# Designing a minibinder for a Nitrospiraceae STAS domain

The starting design is an 85-residue minibinder that rests its second and third helices against a STAS domain-containing protein from Nitrospiraceae.

Target sequence: MSAHDLYSKVAITKTKGVIVVTMQPDLDEEGFDTMCKVVLELTAKTKIKAVVLDFSAVDVLNLLEFQSVKAFLASVRLLGAKTAIVSLKAGSVVYLTEVQAETEGINYFFDLDEALQRFGDREAC

Starting binder: MRISEEEFDRFFRLARILLSRYGVDLSEEKIRRYIEQFFKLQGPSSGEAEESIIAVAREIIIRYQPELADTLSEERLRRLVEEAQ

A model of the two together, with the target as the first chain:
């Protein structure tokens, strides 16, 4: 899958050193893998402060998907960027609680604006 | 835990009211676990915590009564919260 084809299925934006990925519920395993490669390449090649995954369009994030997301974000952190998940819907919260998913190691914010405030406000450190 | 004990108790009472209205009888420990996980996974409070508890309660009710998925709205639950206050 080319980067052009990925952008038709997943919104990836970069502004002021923050990469924002808007997750889609119909993204299959190949598309997710391609998204990960694109974001990791961008993070390695440019000065990225943080990678933020926005789940506002996803009704329920299942355990297998969540584990894949955790592994991806761990790779991002190895490249020196901070990581966050934003806008998890109540269905995902209830499901992940019921299956006792391990949720440590990731920053969680209510929405994208809160994440951008947290990461964007530290420009002059 | 990122909320005050007073806010937690308020949200616990709201969750219990909503769940009991729809016949969902969860232990105090289980309701507490959902609320704690919710605030952990949604991050620091932004002042919309009541709406978030309503959404969590709806998802719990639907898990136990899936036939309500198409008819039980957050708006209806919000009205129940307003009536209880």
């Amino acid at each position: 899958m080319s980067a052009h084809d990925l952008y038709s299925k997943v919104a990836i934006t970069k502004t002021k050193g923050v990469i924002v990925v808007t997750m889609q519920p119909d993204l299959d395993e190949e598309g997710f893998d391609t998204m990960c490669k694109v974001v990791l390449e961008l993070t390695a090649k440019t000065k990225i402060k943080a990678v933020v995954l926005d789940f506002s369009a996803v009704d329920v994030l299942n355990l297998l998907e969540f584990q894949s997301v955790k592994a991806f974000l761990a790779s991002v952190r190895l490249l020196g960027a901070k990581t966050a998940i934003v806008s998890l819907k109540a269905g995902s919260v209830v499901y992940l609680t019921e299956v006792q998913a391990e949720t440590e190691g990731i920053n969680y914010f209510f929405d994208l604006d809160e994440a951008l405030q947290r990461f964007g406000d530290r420009e002059a450190c | 835990m990122r909320i005050s004990e007073e806010e937690f108790d308020r949200f616990f009472r709201l969750a219990r009211i909503l769940l009991s209205r729809y016949g969902v009888d969860l232990s105090e420990e289980k309701i507490r676990r959902y609320i704690e996980q919710f605030f952990k996974l949604q991050g620091p409070s932004s002042g919309e915590a009541e709406e978030s508890i309503i959404a969590v309660a709806r998802e719990i009710i639907i898990r136990y009564q899936p036939e309500l998925a198409d008819t039980l709205s957050e708006e209806r639950l919000r009205r129940l919260v307003e009536e209880a206050q």

Binder residues Tyr34, Glu59 and their neighbors line the target helix running from Ala90 to Glu98, with Lys30 and Arg63 forming salt bridges to Glu98. Binder Leu41 sits among target Leu88, Val93, Thr103 and Tyr108, while binder Gln42 hydrogen-bonds to the target backbone. Throughout, residues numbered 88 or higher belong to the target, and the others to the binder.

All structures and binding outcomes here are computed rather than measured. Each round mutates the parent sequence, meaning the best design so far.

## Round 1

What does L41Q do in helix 2?

Prediction: It causes a large predicted loss and is dropped. Leu41 contacts a mostly nonpolar patch on the target, whereas the glutamine variant cannot be placed reliably. Burying a polar amide there is probably costly.

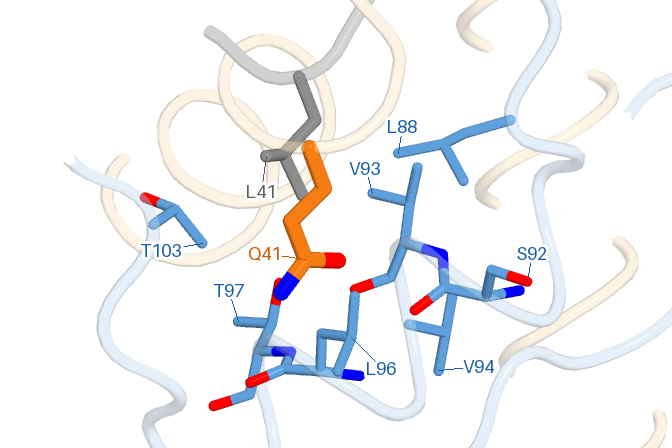
L41Q overlaid on the parent's pose near target Leu88, Val93 and Thr103, with the old side chain gray, the new one orange and target residues blue. These views use one predicted model apiece and draw its polar contacts as dashes; a bond that most other predictions lack is treated as absent in the text.

## Round 2

How does helix 2 respond to F38H/L41F?

Prediction: The pair is computed to be unfavorable, so the parent stays. His38 only grazes target Val93, which Phe38 rested against, while Phe41 keeps leucine's partners. The weakened contact or the bulkier ring at 41 could be responsible.

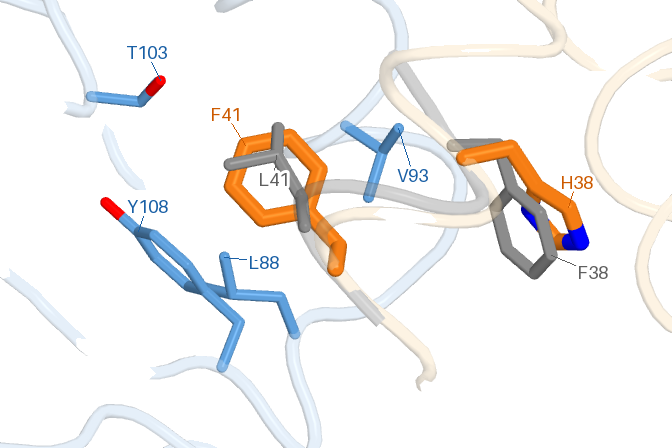
F38H/L41F beside target Leu88, Val93, Thr103 and Tyr108.

## Round 3

Does shortening a helix 3 side chain with E59D matter?

Prediction: The mutation is predicted to be harmless, but brings no gain and is not kept. Asp59 still reaches target Val94 but gives up Ala90 and Gly91, suggesting that those contacts contribute little.

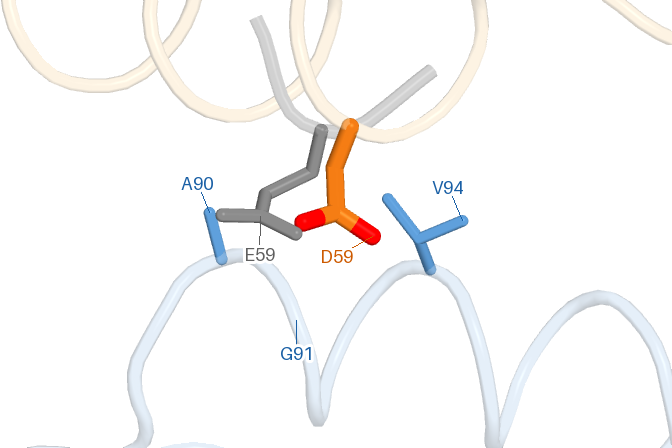
E59D facing target Ala90, Gly91 and Val94.

## Round 4

What follows from Y34I in helix 2?

Prediction: It is expected to reduce affinity and is set aside. Tyr34 lies across target Val94, Thr97 and Glu98 and hydrogen-bonds to Glu98. Isoleucine merely brushes Thr97, apparently too short to cover the same surface.

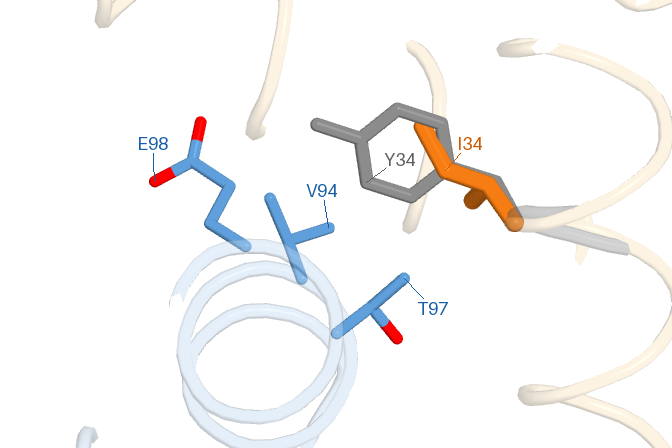
Y34I beside target Val94, Thr97 and Glu98.

## Round 5

What happens with G43S, in the loop after helix 2?

Prediction: A large predicted gain makes this the new parent sequence. Gly43 scarcely meets the target strand at Tyr108 and Phe109, whereas serine settles against Phe109, and binder Pro44 gains contact with Phe110. The small side chain may both fill a gap and steady the loop.

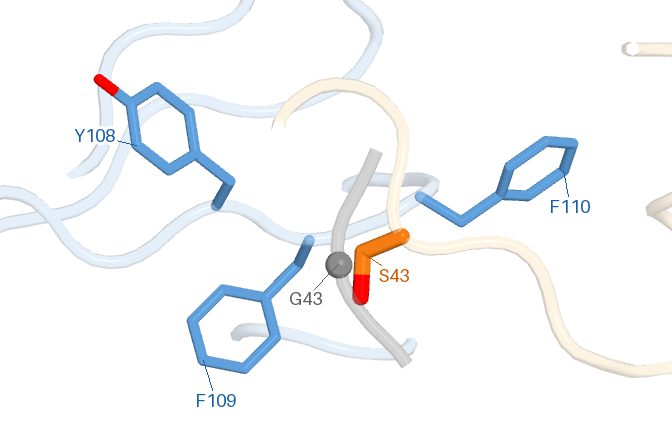
G43S near target Tyr108, Phe109 and Phe110.

## Round 6

How does Y34N/E48M, spanning helices 2 and 3, fare?

Prediction: It is computed to be strongly unfavorable and is discarded. Asn34 retains only target Thr97, and binder Lys30 loses its salt bridge to Glu98. Met48 keeps glutamate's contact with Phe110. Round 4 points toward the missing ring as a cause, though neither mutation is tested alone.

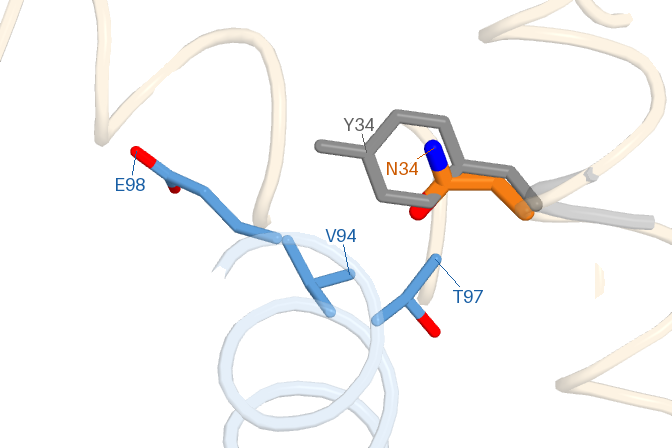
Y34N with target Val94, Thr97 and Glu98.

## Round 7

What does L41V/E59D do across the same two helices?

Prediction: Affinity is expected to fall sharply, and the parent stands. Val41 still touches the nonpolar patch, but binder Gln42 loses its backbone hydrogen bond to target Phe110. Asp59 again retains only Val94. Since E59D was neutral earlier, valine is the likelier cause, perhaps because its shorter, branched shape alters how the helix sits.

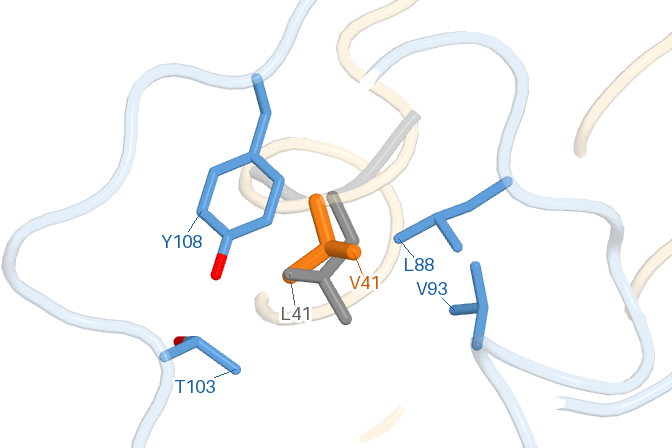
L41V among target Leu88, Val93, Thr103 and Tyr108.

## Round 8

What comes of Q37N/E48Q, in helices 2 and 3?

Prediction: The pair is expected to enhance affinity, and both mutations join the parent sequence. Asn37 hydrogen-bonds to target Thr97, which Gln37 simply leaned on. Gln48 stays against Phe110 while removing a negative charge near target Asp111 and Glu114. The new bond, the eased repulsion or both could explain the gain.

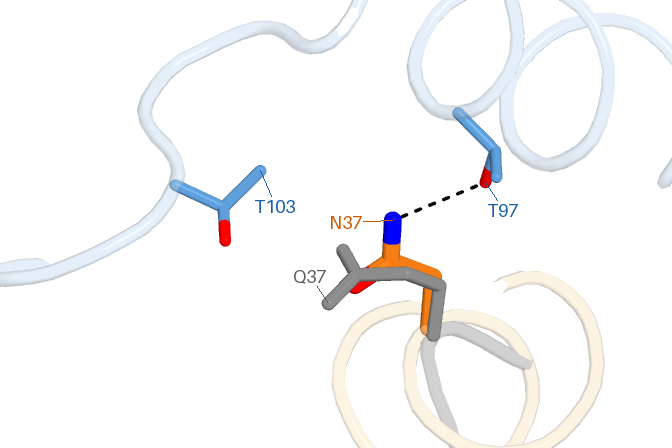
Q37N near target Thr97 and Thr103.

## Round 9

How do the loop and helix 3 take S43M/Q48Y?

Prediction: The combination is predicted to be harmful and is not adopted. In the current parent, Ser43 hydrogen-bonds to the backbone of target Tyr108. Methionine touches Tyr108 and Phe109 without that bond, and Tyr48 keeps the Phe110 contact. The lost bond or the extra bulk at either site may be the cost.

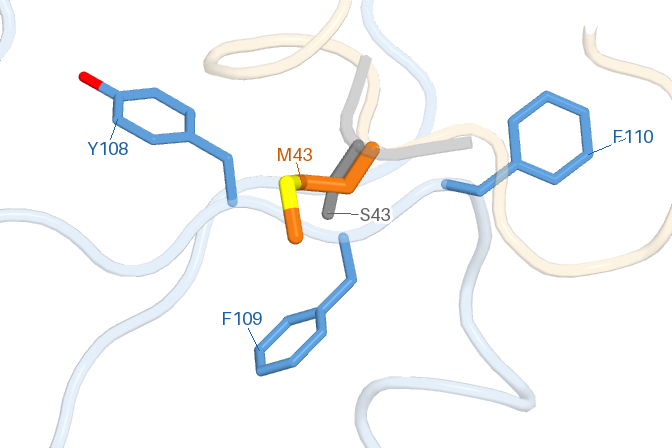
S43M beside target Tyr108, Phe109 and Phe110.

## Round 10

What is the effect of K40H/L41N in helix 2?

Prediction: The predicted loss is large, leaving the parent unchanged. No dependable bound arrangement emerges. The mutations remove Lys40, which hydrogen-bonds to target Thr103 and pairs with Glu104, along with the nonpolar Leu41. Round 1 suggests that an amide at 41 could be enough to explain this.

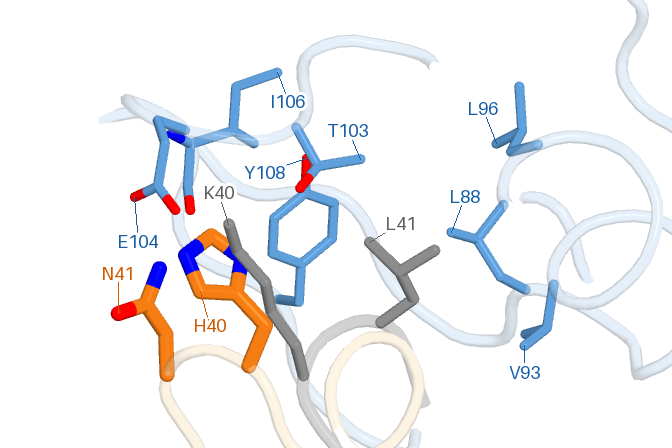
K40H/L41N overlaid on the parent's pose near target Val93, Thr103, Glu104 and Tyr108.

## Round 11

What if S43G returns the loop to its original sequence?

Prediction: The reversal is computed to be unfavorable, so serine stays. Glycine gives up the Tyr108 hydrogen bond and the Phe109 contact, only skimming target Phe110 and Glu114. This agrees with round 5.

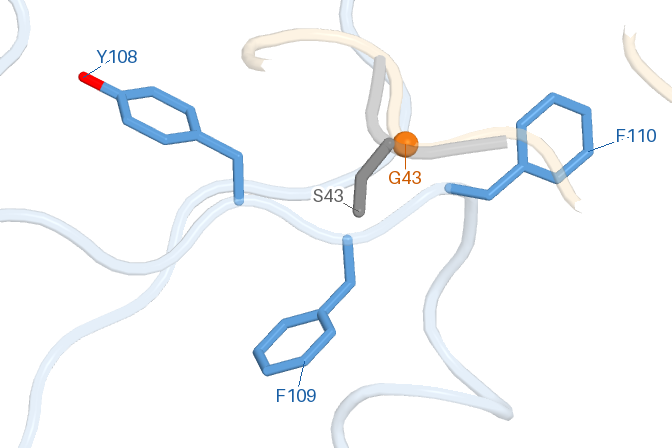
S43G near target Tyr108, Phe109 and Phe110.

## Round 12

How does K40I/S43G, in helix 2 and the loop, compare?

Prediction: Computed affinity is about level, and the parent is retained. Gly43 loses the same contacts as before, while Ile40 trades lysine's polar links to target Thr103 and Glu104 for contact with Tyr108. Binder Leu41 also regains Leu88. Because S43G alone is unfavorable, isoleucine appears to compensate, plausibly through nonpolar packing.

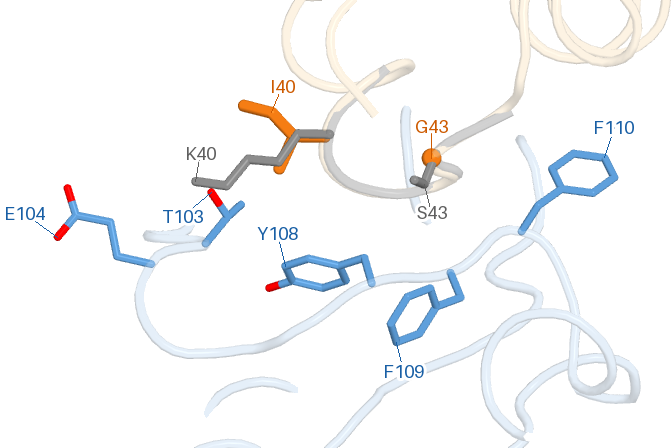
K40I/S43G with target Thr103, Glu104, Tyr108, Phe109 and Phe110.

## Round 13

What does removing a helix 2 hydroxyl with Y34F do?

Prediction: It is predicted to be neutral and is not carried forward. Phe34 loses the hydrogen bond to target Glu98 but still covers Val94, Thr97 and Glu98. Together with rounds 4 and 6, this suggests that the ring matters more than the hydroxyl.

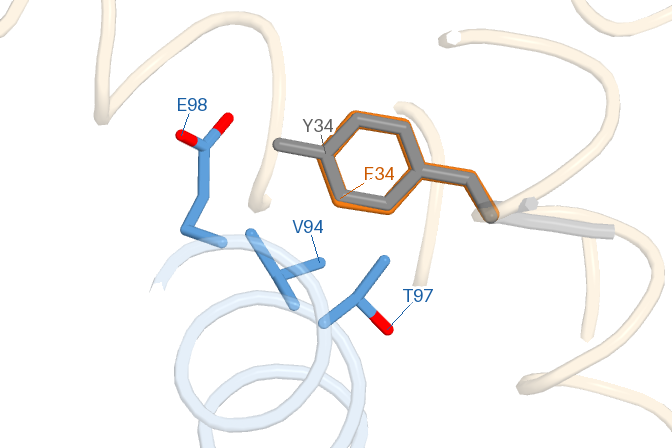
Y34F against target Val94, Thr97 and Glu98.

## Round 14

Where does F38M/A55E, in helices 2 and 3, lead?

Prediction: The pair is predicted to be helpful and enters the parent sequence. Before and after, position 38 hardly reaches target Val93 and position 55 hardly reaches Ala90. Binder Ser43 even loses its hydrogen bond to Tyr108. The contacts do not explain this gain.

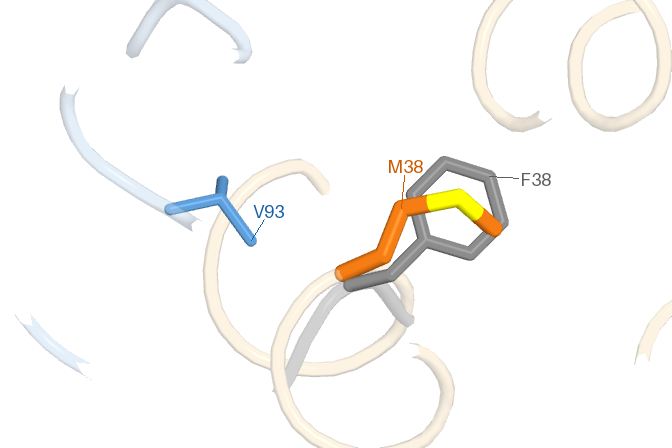
F38M beside target Val93.

## Round 15

Does removing a helix 3 charge with E59Q make a difference?

Prediction: Little change in affinity is expected, and Glu59 stays. Glutamine keeps the contacts with target Ala90, Gly91 and Val94. These partners are uncharged, which may be why the charge seems dispensable.

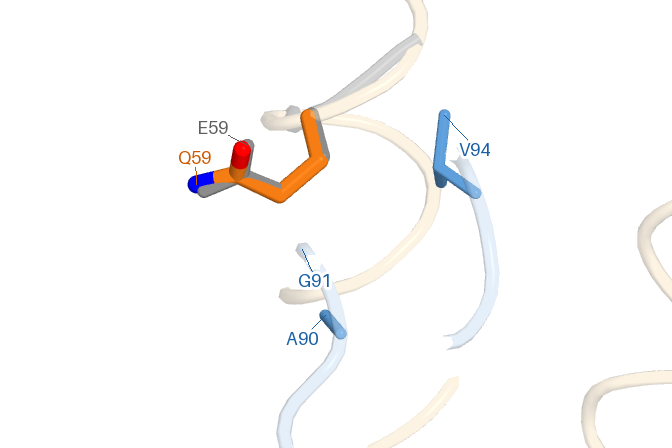
E59Q facing target Ala90, Gly91 and Val94.

## Round 16

What results from R33F/E59L, in helices 2 and 3?

Prediction: The pair is computed to be roughly neutral and is left behind. Phe33 meets target Thr97 as arginine did. Leu59 keeps only Ala90, and binder Ile60 loses Val94, while Leu41 gains Leu88. Making these two positions nonpolar seems to offer no net benefit.

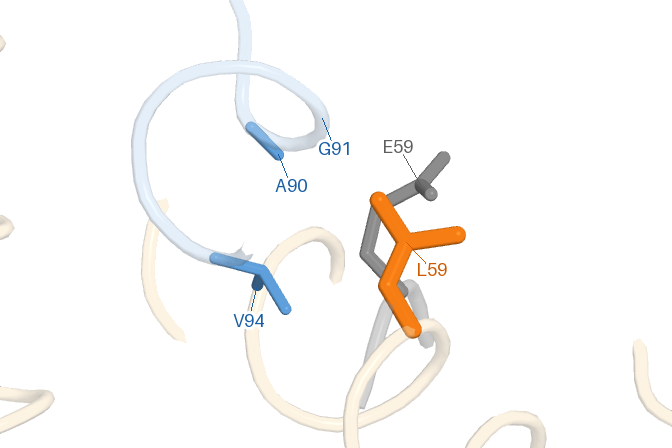
E59L near target Ala90, Gly91 and Val94.

## Round 17

How does K40T/L41Q play out in helix 2?

Prediction: It is predicted to be very harmful and is rejected. Thr40 loses the links to target Thr103 and Glu104, and Gln41 keeps Tyr108 but leaves Val93 and Thr103. L41Q alone caused a large predicted loss in round 1, so it probably accounts for much of this one.

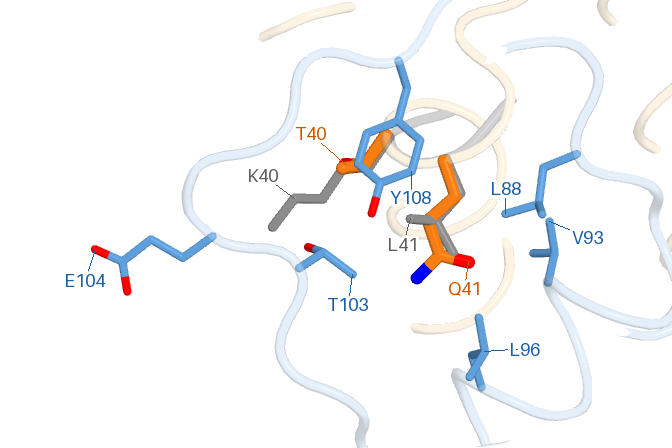
K40T/L41Q among target Val93, Thr103, Glu104 and Tyr108.

## Round 18

What does N37D/E55Y bring to helices 2 and 3?

Prediction: Neither a clear gain nor a clear loss is predicted, so the parent remains. Asp37 preserves the hydrogen bond to target Thr97 and also nestles against it. Tyr55, like glutamate, stays at the fringe near Ala90, which may explain the tolerance.

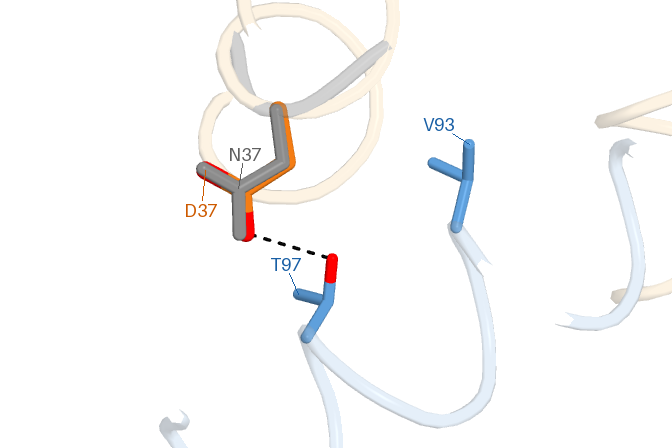
N37D near target Val93 and Thr97.

## Round 19

What happens when R33E reverses a charge on helix 2?

Prediction: Affinity is expected to stay about the same, and the mutation is not kept. Glu33 contacts target Thr97 just as Arg33 does, suggesting that this contact is indifferent to charge.

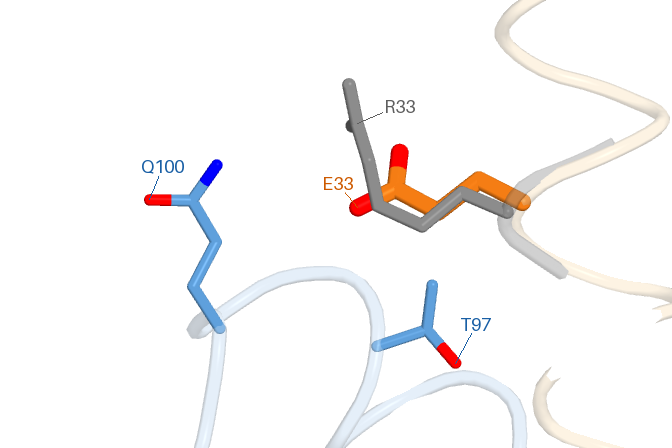
R33E beside target Thr97 and Gln100.

## The final design

The best design is the one from round 14. It carries Q37N/F38M/G43S/E48Q/A55E and shows a large predicted gain over the start.

Final binder: MRISEEEFDRFFRLARILLSRYGVDLSEEKIRRYIENMFKLQSPSSGQAEESIIEVAREIIIRYQPELADTLSEERLRRLVEEAQ

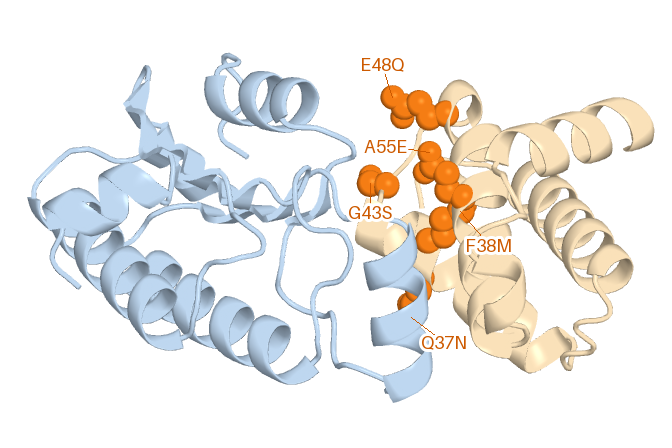
The final complex, with the target pale blue, the binder pale orange and side chains that differ from the start as orange spheres.

## What this target wants from a binder

The predictions favor two anchors on binder helix 2: leucine at 41, against target Val93, Thr103 and Tyr108, and an aromatic ring at 34, across Val94, Thr97 and Glu98. In the adjoining loop they favor serine at 43, against target Phe109. The final model also retains Gln42's hydrogen bonds to the target backbone and the salt bridges from Lys30 and Arg63 to Glu98, although these positions are never mutated.

A short hydrogen-bonding side chain at 37 and uncharged glutamine at 48 are favored as a pair, as are Met38 and Glu55. Binder positions 33 and 59 appear tolerant, and position 40 may work through either polar links or nonpolar packing.

The predictions argue against polar amides at 41 and against short, nonaromatic replacements at 34. Valine or phenylalanine at 41 and methionine at 43 also call for caution, though each appears only in a pair. Glycine at 43 is best avoided unless another mutation makes up for it.